Scientist: The target is a Cupin 2 conserved barrel domain-containing protein from Alphaproteobacteria, or possibly one domain of it: MDRQTFEAELKRDGYEVATNTTPGVKVNPEHSHPFDVRAMVVQGAITITSGSETVTYKQGDTWDLARGCLHSESYGPEGAVVLFGRKM

The starting binder is an antibody Fv: VH: EVKLVESGGGLVQPGGSLRLACATSGFTFSDYDMSWVRQPPGKALEWLGFIRNEKYGSTTEYSASVKGRFTISRDNSQSSLYLQMNTLRAEDSATYYCARTLPGGRGVFEYWGQGTLVTVSA VL: DIVMTQSPSSLAVSAGEKVTMNCKSSQSVQLGAYGINYLAWYQQKPGQSPKLLIYWASRRESGVPDRFTGSGSGTDFALTISSVQAEDLAVYYCKQSVGRYTFGGGTKLEIK

Predicted complex (target, then binder):
């Protein structure tokens, strides 16, 4: 999915839209948030672990995380630019 | 109306033990993460630990200052939170608060009790 | 543990004045991919329990007046009161919740 279409869908569906840039290798330990998230990799890759599932998302891939869902993220040397929406 | 009420504070000798309780009402207690926070007289707030909700196995984490001496537990059938304090020291003298965490908000304490005073004195 | 440093330790202002107090963390309090700064502000009036004002650095808790504004990201945060009122006499604490939770030392606000 291209960035412009995804961003338009987020706004249409009432998400607060922003971007996050992680420039290189990083590990975010397990955490949660009290809002629903929809996200897309614009550049690079991100690996997300939730429960027993581990998935690596690359450019153009999207995912959803429900509020309260415990997860962790990791990034390789390329890092990632992630476009995301938050909805309370 | 959400209510949190601490009890069990008092005067205790160094090396002694004390058990605090936090009675809750006005919400489904088992759905919430809970924390203990203390405040020595005239000093800053200090987080002591939390206990996760029932869905996440009621697991606990502690500050370095109390780990190994303090134990947090909960009784979901009585909607009550507990703090067992062992090997008490003078520096443990404080007002002790329980706090309810905003659902899905890591460490956001949206409701607090009135506090119960613990004095550790020789 | 992450050290939270608040400044100033105290200040006194006249009612109606604007106040800004600062909170610095020894490490980033931003966690996850979605722009969350796990930084909260609490107000403690004399003789009272703490009350939540701001969470995630800038989101106002329900019932908190518009004059309270949280700002900042990463390691540098501020709480601003746009027009201080007599009832704002309190100690204000910042707290991070990325690691083991830690509070700052507090900023005491007095009204002249």
């Amino acid at each position: 999915m291209d960035r412009q279409t995804f961003e338009a869908e987020l706004k249409r569906d009432g998400y607060e839209v922003a971007t996050n840039t992680t420039p290189g290798v990083k590990v975010n330990p397990e955490h949660s948030h009290p809002f629903d998230v929809r996200a897309m990799v614009v550049q690079g890759a991100i690996t997300i672990t939730s429960g027993s599932e581990t998935v690596t998302y690359k450019q153009g891939d999207t995912w959803d995380l429900a509020r309260g869902c415990l997860h962790s993220e990791s990034y390789g040397p390329e890092g990632a630019v992630v476009l995301f929406g938050r909805k309370m | 109306e959400v209510k949190l009420v601490e009890s069990g504070g008092g005067l205790v000798q160094p090396g002694g033990s004390l058990r605090l309780a936090c009675a809750t009402s006005g919400f489904t207690f088992s759905d919430y993460d809970m924390s203990w926070v203390r405040q020595p007289p005239g000093k800053a707030l200090e987080w002591l630990g939390f206990i996760r909700n029932e869905k996440y196995g009621s697991t606990t984490e502690y500050s370095a200052s109390v780990k190994g001496r303090f134990t947090i537990s909960r009784d979901n059938s009585q909607s009550s939170l507990y703090l067992q304090m062992n090997t008490l020291r003078a520096e443990d003298s404080a007002t002790y608060y329980c706090a309810r965490t905003l659902p899905g908000g890591r460490g956001v304490f949206e409701y607090w009790g009135q506090g119960t005073l613990v004095t550790v004195s020789a | 543990d992450i050290v939270m440093t608040q400044s100033p330790s105290s200040l006194a202002v006249s009612a109606g004045e604007k106040v800004t107090m600062n909170c610095k963390s020894s490490q980033s309090v931003q966690l996850g991919a979605y722009g969350i700064n796990y930084l909260a502000w609490y107000q403690q009036k004399p003789g009272q329990s703490p009350k939540l004002l701001i969470y995630w650095a800038s989101r106002r808790e329900s019932g908190v007046p518009d004059r309270f504004t949280g700002s900042g990201s990463g390691t540098d945060f501020a709480l601003t009161i746009s027009s201080v009122q007599a009832e704002d006499l309190a100690v204000y604490y910042c707290k991070q919740s990325v690691g083991r939770y830690t509070f700052g030392g507090g900023t005491k606000l007095e009204i002249k």

Which site are we discussing?

Colleague: It combines strand residues, including N20, V37, W63, L65, E73, F84 and R86, with loop residues, chiefly P29 to F35 and R67 to H71. Target residues have no prefix, while H: and L: mark the antibody's heavy and light chains, each numbered sequentially. All complexes here are models, so every outcome is a prediction rather than a measurement. Our first baseline, the starting Fv, has no reliable pose.

Scientist: So the original residues have no contacts we can trust. Does H:Y56L+L:L31G+L:Y34Q+L:G35P, changing CDR-H2 and CDR-L1, hold the target more tightly?

Colleague: Seemingly not; its predicted grip loosens. It trades away aromatic and aliphatic surface, but with no settled pose, no single mutation can be blamed.

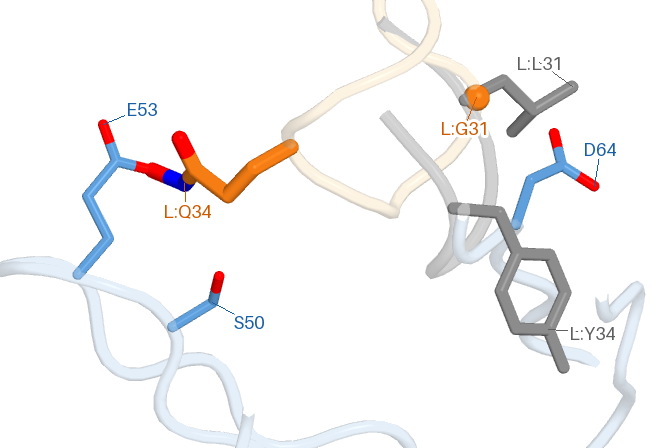
L:Y34Q and L:L31G near target S50, E53 and D64, with the old binder overlaid on the new pose, old side chains gray, new ones orange and target residues blue. In every panel, a dashed line is a polar contact in that particular model; the discussion ignores those that don't recur across predictions.

Scientist: Does L:Y34A+L:Y38N, removing two CDR-L1 tyrosines, sacrifice binding strength?

Colleague: Yes, according to the prediction. Losing the rings may leave less surface to bury, though the placement remains uncertain.

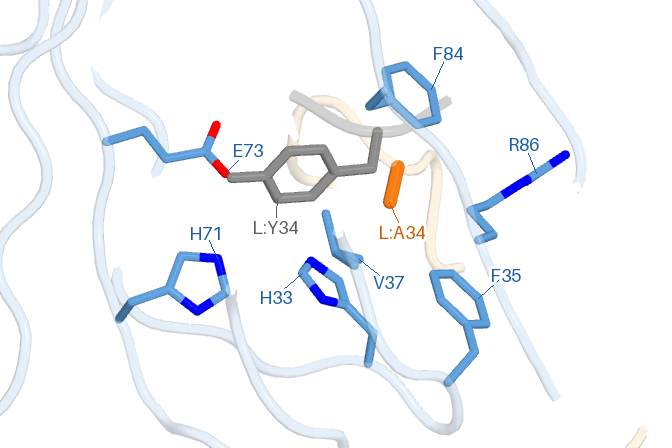
L:Y34A with target H33, F35, V37 and F84.

Scientist: What does L:Y34Q do to binding on its own?

Colleague: It weakens predicted binding. There is still no dependable pose, but this isolates the position: a flexible amide seems a poor substitute for the ring.

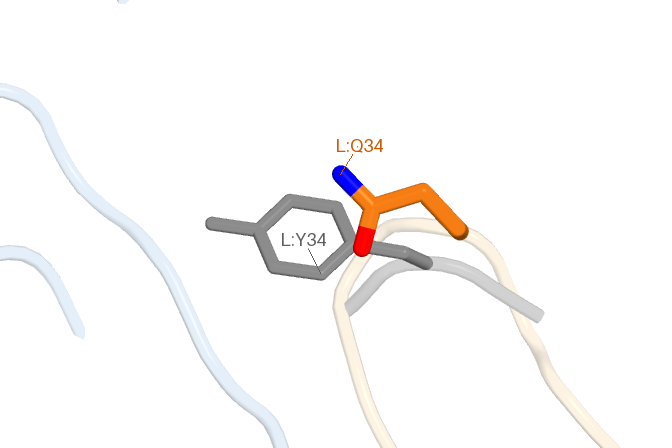
L:Y34Q, with the old binder overlaid on the new pose and no target residue close enough to draw.

Scientist: Does L:L31T, a smaller, more polar residue in that loop, tighten the hold?

Colleague: Apparently not; the modelled hold slackens, and there are no trustworthy contacts to explain why.

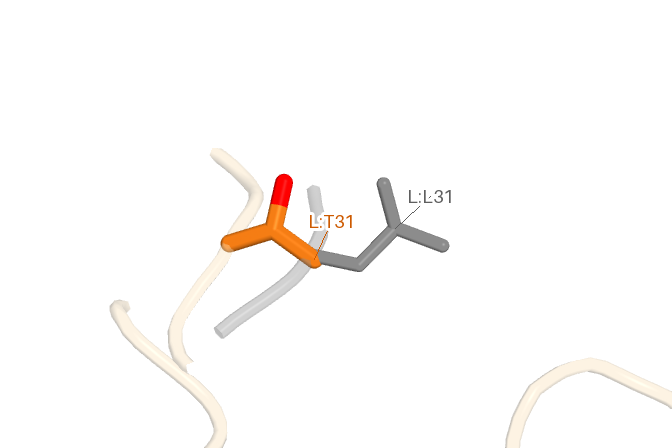
L:L31T, with the old binder overlaid on the new pose and no target residue within drawing range.

Scientist: Does L:L31H, putting an imidazole there, cost binding strength?

Colleague: Yes, predicted strength drops, again without a clear pose. Neither polar replacement matches leucine in this background.

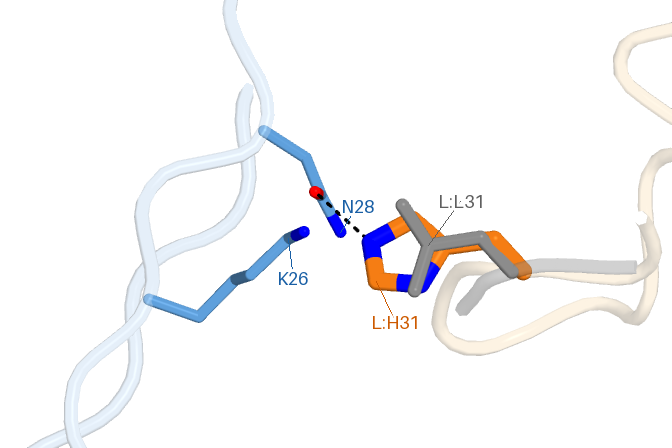
L:L31H near target K26 and N28, with the old binder overlaid on the new pose.

Scientist: What does L:Y34F, which removes only the hydroxyl, do to binding?

Colleague: Nothing notable; predicted binding holds steady. Beside the glutamine result, that suggests the ring matters, although the pose is still unresolved. We keep the starting Fv.

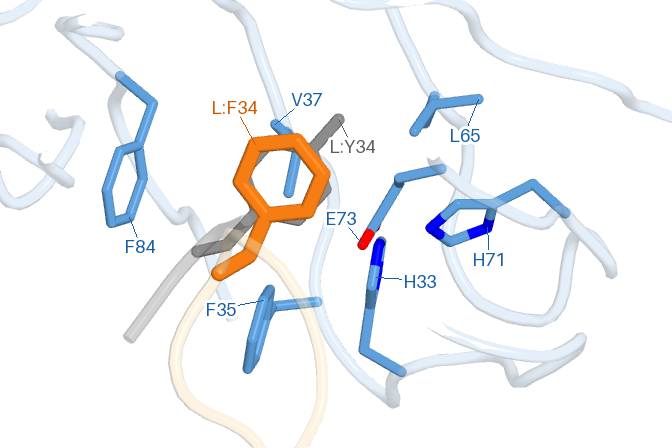
L:Y34F with target H33, F35, V37, L65 and F84.

Scientist: L:I36, also in CDR-L1, has no established contacts. Does L:I36F hold on more tightly?

Colleague: Seemingly yes; the predicted grip improves, and this becomes the baseline. A credible pose appears, with L:F36 lying against target H33, P34 and F35. A flat ring probably suits this run of cyclic side chains better than branched isoleucine does. In this pose, L:Y34 nestles among H33, F35, V37, L65 and F84, hydrogen-bonds to W63, and uses its backbone to hydrogen-bond to R86.

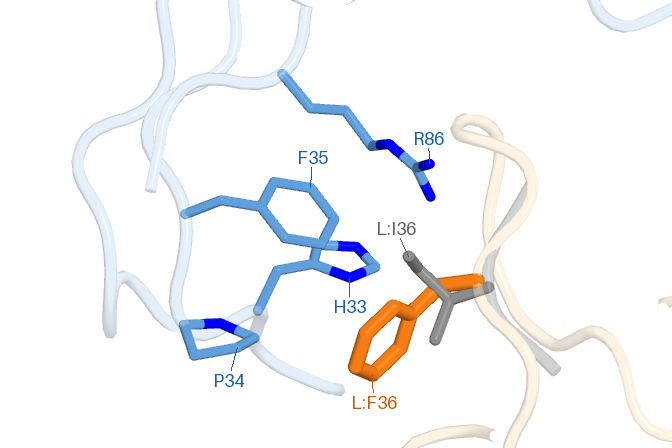
L:I36F with target H33, P34, F35 and R86.

Scientist: Beside those two rings, L:G32 grazes N20, N28, H31 and E73, while L:A33 brushes residues including N20, E73 and Y75. Does L:G32E+L:A33F+L:Y34F+L:F36V sacrifice strength?

Colleague: Yes, predicted strength falls sharply and the pose becomes unreliable. Possible causes include an acid near E73, crowding at L:33, and loss of the L:Y34 hydroxyl or L:F36 ring. This mutant cannot separate them.

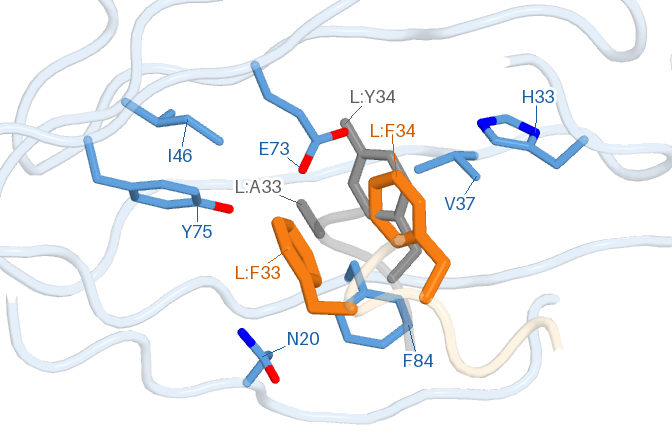
L:Y34F and L:A33F with target N20, H33, V37, E73, Y75 and F84.

Scientist: What does L:Y34W+L:F36Q do, changing both the tyrosine that reaches W63 and the ring against P34?

Colleague: It greatly weakens predicted binding, leaving no convincing pose. Tryptophan may be too large for the tyrosine's niche, and glutamine lacks an aromatic face. Either or both could be responsible.

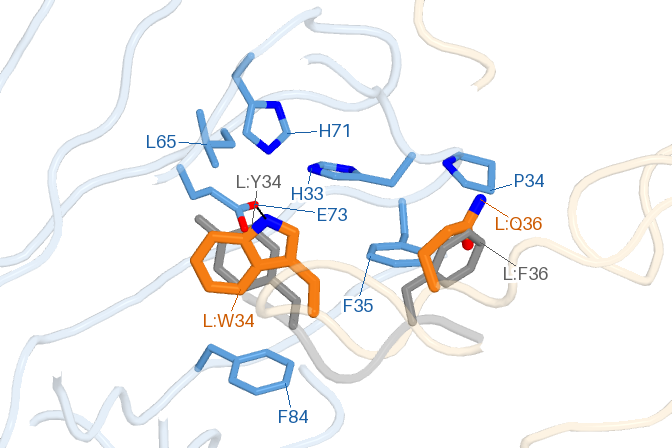
L:Y34W and L:F36Q with target H33, P34, F35, L65 and F84.

Scientist: L:G32 only skims the target, and L:W56 in CDR-L2 rests on P34. Does L:G32Y+L:W56Y grip more tightly?

Colleague: Seemingly not; the modelled grip is far looser, with no dependable placement. The glycine's position may have no room for a ring, or tyrosine may cover P34 less well than tryptophan.

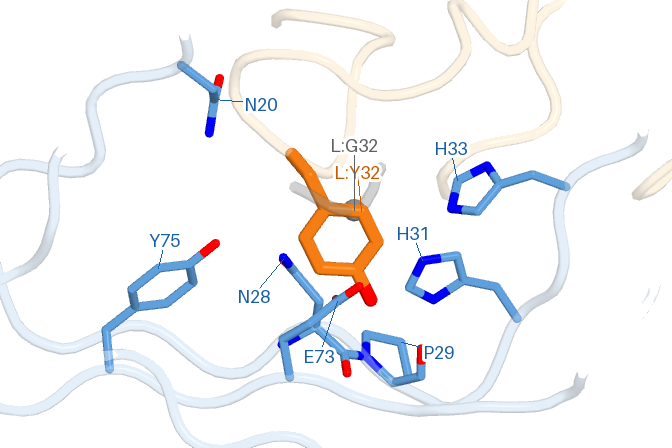
L:G32Y near target N20, N28, H31 and E73, with the mutant overlaid on the baseline's pose.

Scientist: H:R106 in CDR-H3 has no lasting target contact, and L:A33 makes only glancing ones. Does H:R106G+L:A33P give up any strength?

Colleague: No, predicted strength improves, and both mutations enter the baseline. L:P33 sits against N20 and E73, while H:G106 just reaches S32. Proline may fill a small space and stiffen CDR-L1, and glycine may let CDR-H3 settle differently, but neither can take the credit alone. The gain comes despite losing a hydrogen bond from the H:G104 backbone to S32.

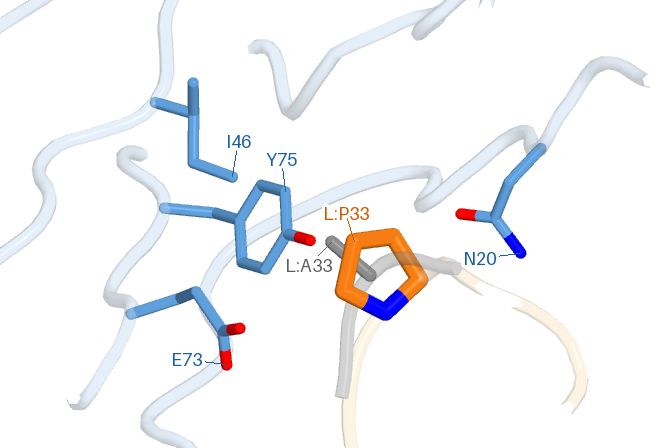
L:A33P with target N20, I46, E73 and Y75.

Scientist: What does L:P33I+L:Y34R do, replacing that proline on N20 and E73 and the tyrosine among F35, V37, L65 and F84?

Colleague: It weakens predicted binding severely, and confidence in the pose is lost. Arginine would bring charge into largely nonpolar surroundings close to R86, while isoleucine gives up proline's backbone constraint. Both are plausible costs.

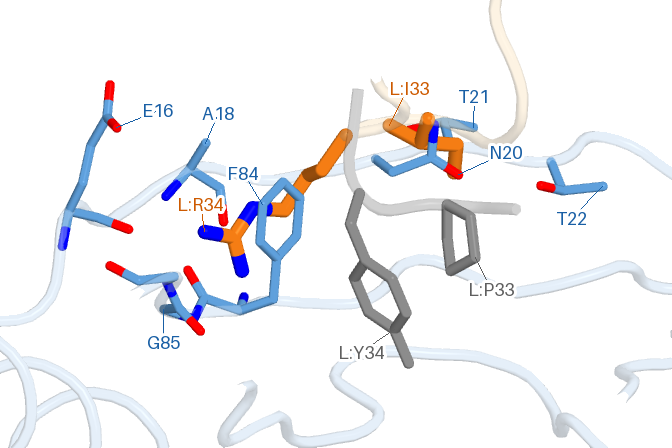
L:Y34R and L:P33I near target N20, F84 and R86, with the mutant overlaid on the baseline's pose.

Scientist: L:F36 currently lies against P34 and F35. Does L:F36E hold the target more tightly?

Colleague: Seemingly not; the predicted hold loosens. Glutamate forms a salt bridge with R86, but the ring's packing disappears, as does a hydrogen bond from the L:G35 backbone to R86. The charge pair apparently cannot repay those losses.

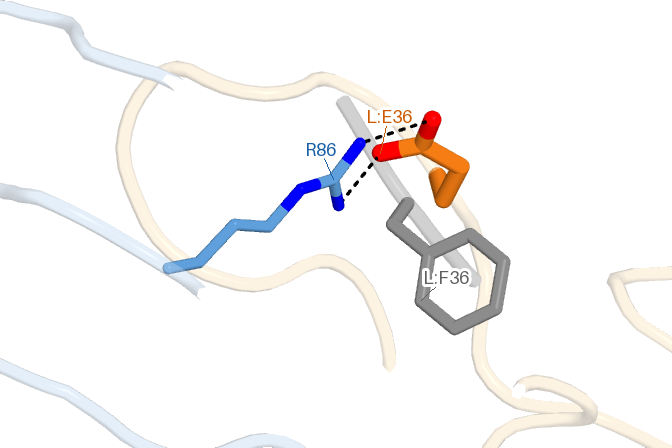
L:F36E with target R86, the old binder overlaid on the new pose.

Scientist: H:G106 lightly touches S32, and L:Y34 still has its nonpolar neighbors and hydrogen bonds. Does H:G106N+L:Y34L sacrifice strength?

Colleague: Yes, a great deal in the prediction, and no reliable pose survives. Leucine is hydrophobic but has neither tyrosine's flat shape nor its hydroxyl. That is a likely cause, though asparagine could also disturb CDR-H3.

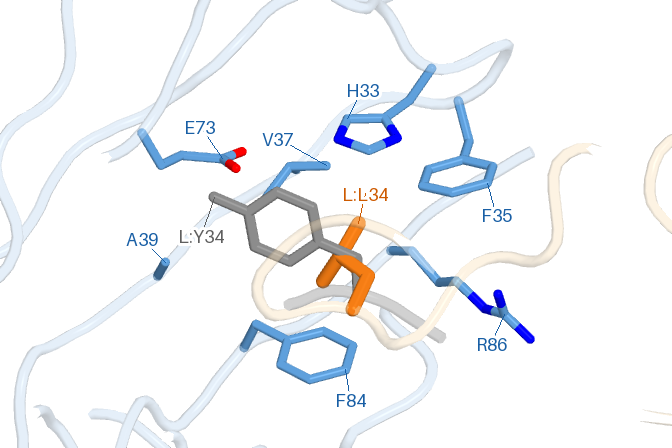
L:Y34L with target H33, F35, V37, F84 and R86.

Scientist: H:G105 in CDR-H3 just brushes P34. What does H:G105M do to binding?

Colleague: It weakens binding in the model. Methionine finds no steady contact, so its extra surface goes unused. The loop may depend on glycine's small size or backbone freedom here.

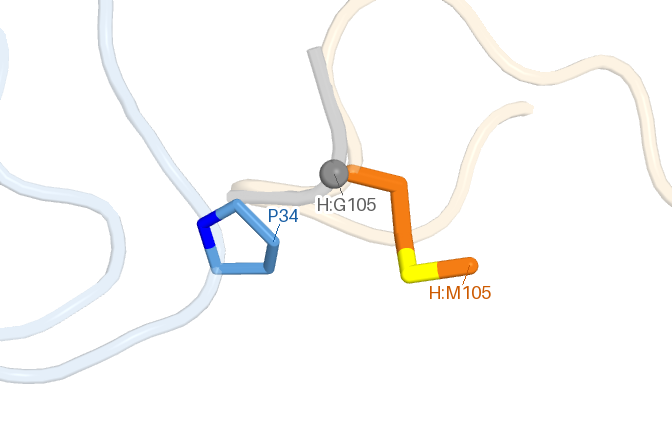
H:G105M with target P34.

Scientist: H:Y56 in CDR-H2 leans on L70 and hydrogen-bonds to its backbone. Does H:Y56T bind more tightly?

Colleague: Apparently not; its predicted grip is weaker. Threonine keeps a hydroxyl but is probably too short, and both interactions with L70 vanish. The H:G104 backbone regains its hydrogen bond to S32, which is not enough to compensate.

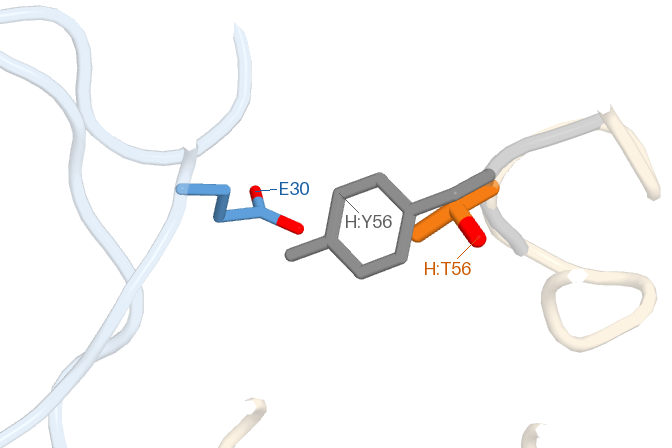
H:Y56T with target E30, the old binder overlaid on the new pose.

Scientist: L:L39 in CDR-L1 makes no consistent contact with the target. Does L:L39F cost any strength?

Colleague: No, predicted strength rises, and it joins the baseline. Phenylalanine makes no steady target contact either, so contacts don't explain the gain. It might support the loop from within the antibody.

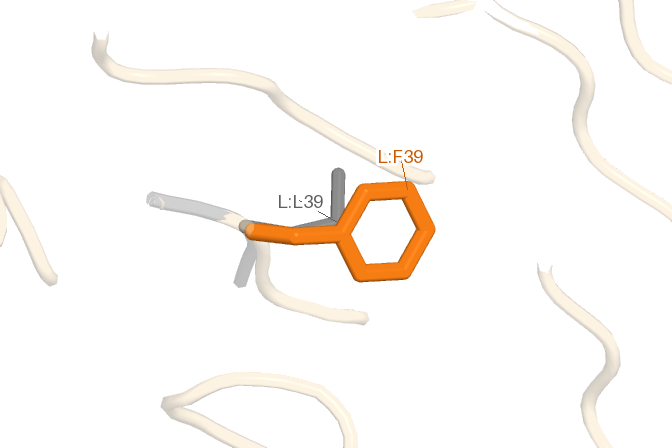
L:L39F, with no target residue near enough to draw.

Scientist: H:G104 skims S32, H33, P34 and G68, and L:L31 lies against N28, P29 and H31. In CDR-L3, L:S97 and L:G99 have no steady target contacts. What does H:G104L+L:L31T+L:S97G+L:G99H do?

Colleague: It strengthens predicted binding, and all four are kept. H:L104 presses against P34 and R67, L:T31 retains only H31, L:H99 meets P29, and L:G97 has no steady contact. Elsewhere, H:R52 gains a salt bridge with E30, and L:Y38 gains packing against S32. Broader coverage of the target's loops may explain the result, but no mutation is isolated. L:L31T alone was unfavorable in the starting Fv, so it either depends on context or is carried by the others.

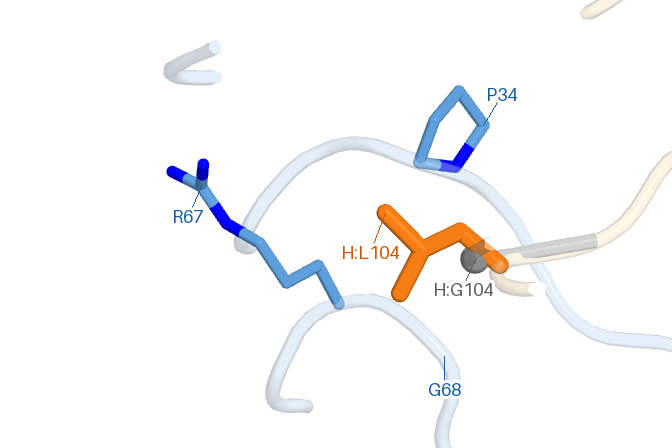
H:G104L with target P34, R67 and G68.

Scientist: Which design comes out best overall?

Colleague: That one, with a confidently modelled interface and far better predicted binding than the start. It carries H:G104L+H:R106G+L:L31T+L:A33P+L:I36F+L:L39F+L:S97G+L:G99H: VH: EVKLVESGGGLVQPGGSLRLACATSGFTFSDYDMSWVRQPPGKALEWLGFIRNEKYGSTTEYSASVKGRFTISRDNSQSSLYLQMNTLRAEDSATYYCARTLPLGGGVFEYWGQGTLVTVSA VL: DIVMTQSPSSLAVSAGEKVTMNCKSSQSVQTGPYGFNYFAWYQQKPGQSPKLLIYWASRRESGVPDRFTGSGSGTDFALTISSVQAEDLAVYYCKQGVHRYTFGGGTKLEIK

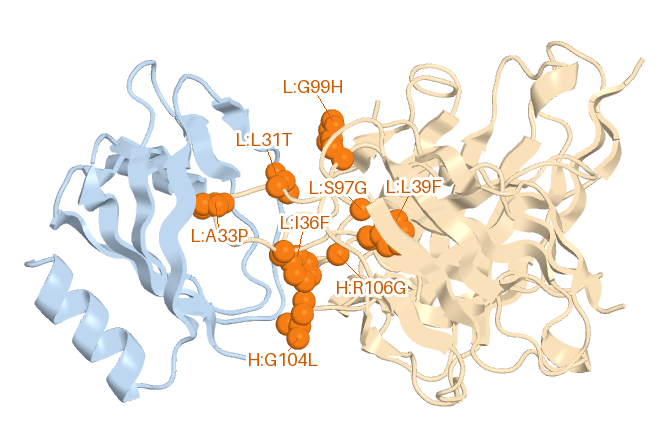
The whole final complex, with the target pale blue, the binder pale orange and side chains that differ from the start as orange spheres.

Scientist: So what does this target want from a binder?

Colleague: The predictions favor aromatic packing centered on CDR-L1. Tyrosine at L:34 fits among H33, F35, V37, L65 and F84, with hydrogen bonds to W63 and R86. Phenylalanine at L:36 covers H33, P34 and F35, and L:W56 adds to the packing on P34. L:Y38 lies against H31 and S32 and hydrogen-bonds to the S32 backbone.

Around that core, they favor tyrosine at H:56 to reach L70, glycine at H:105, whose backbone hydrogen-bonds to S32 in the final model, and phenylalanine at L:39, probably for indirect support. Proline at L:33, leucine at H:104, glycine at H:106, histidine at L:99 and the H:R52 salt bridge to E30 belong to the best design, but their evidence comes only from combinations.

The predictions argue against giving up the rings at L:34, L:36 or H:56, even for a salt bridge at L:36, and against adding bulk at H:105. Large side chains at L:32 also look risky, though they appear only alongside other mutations.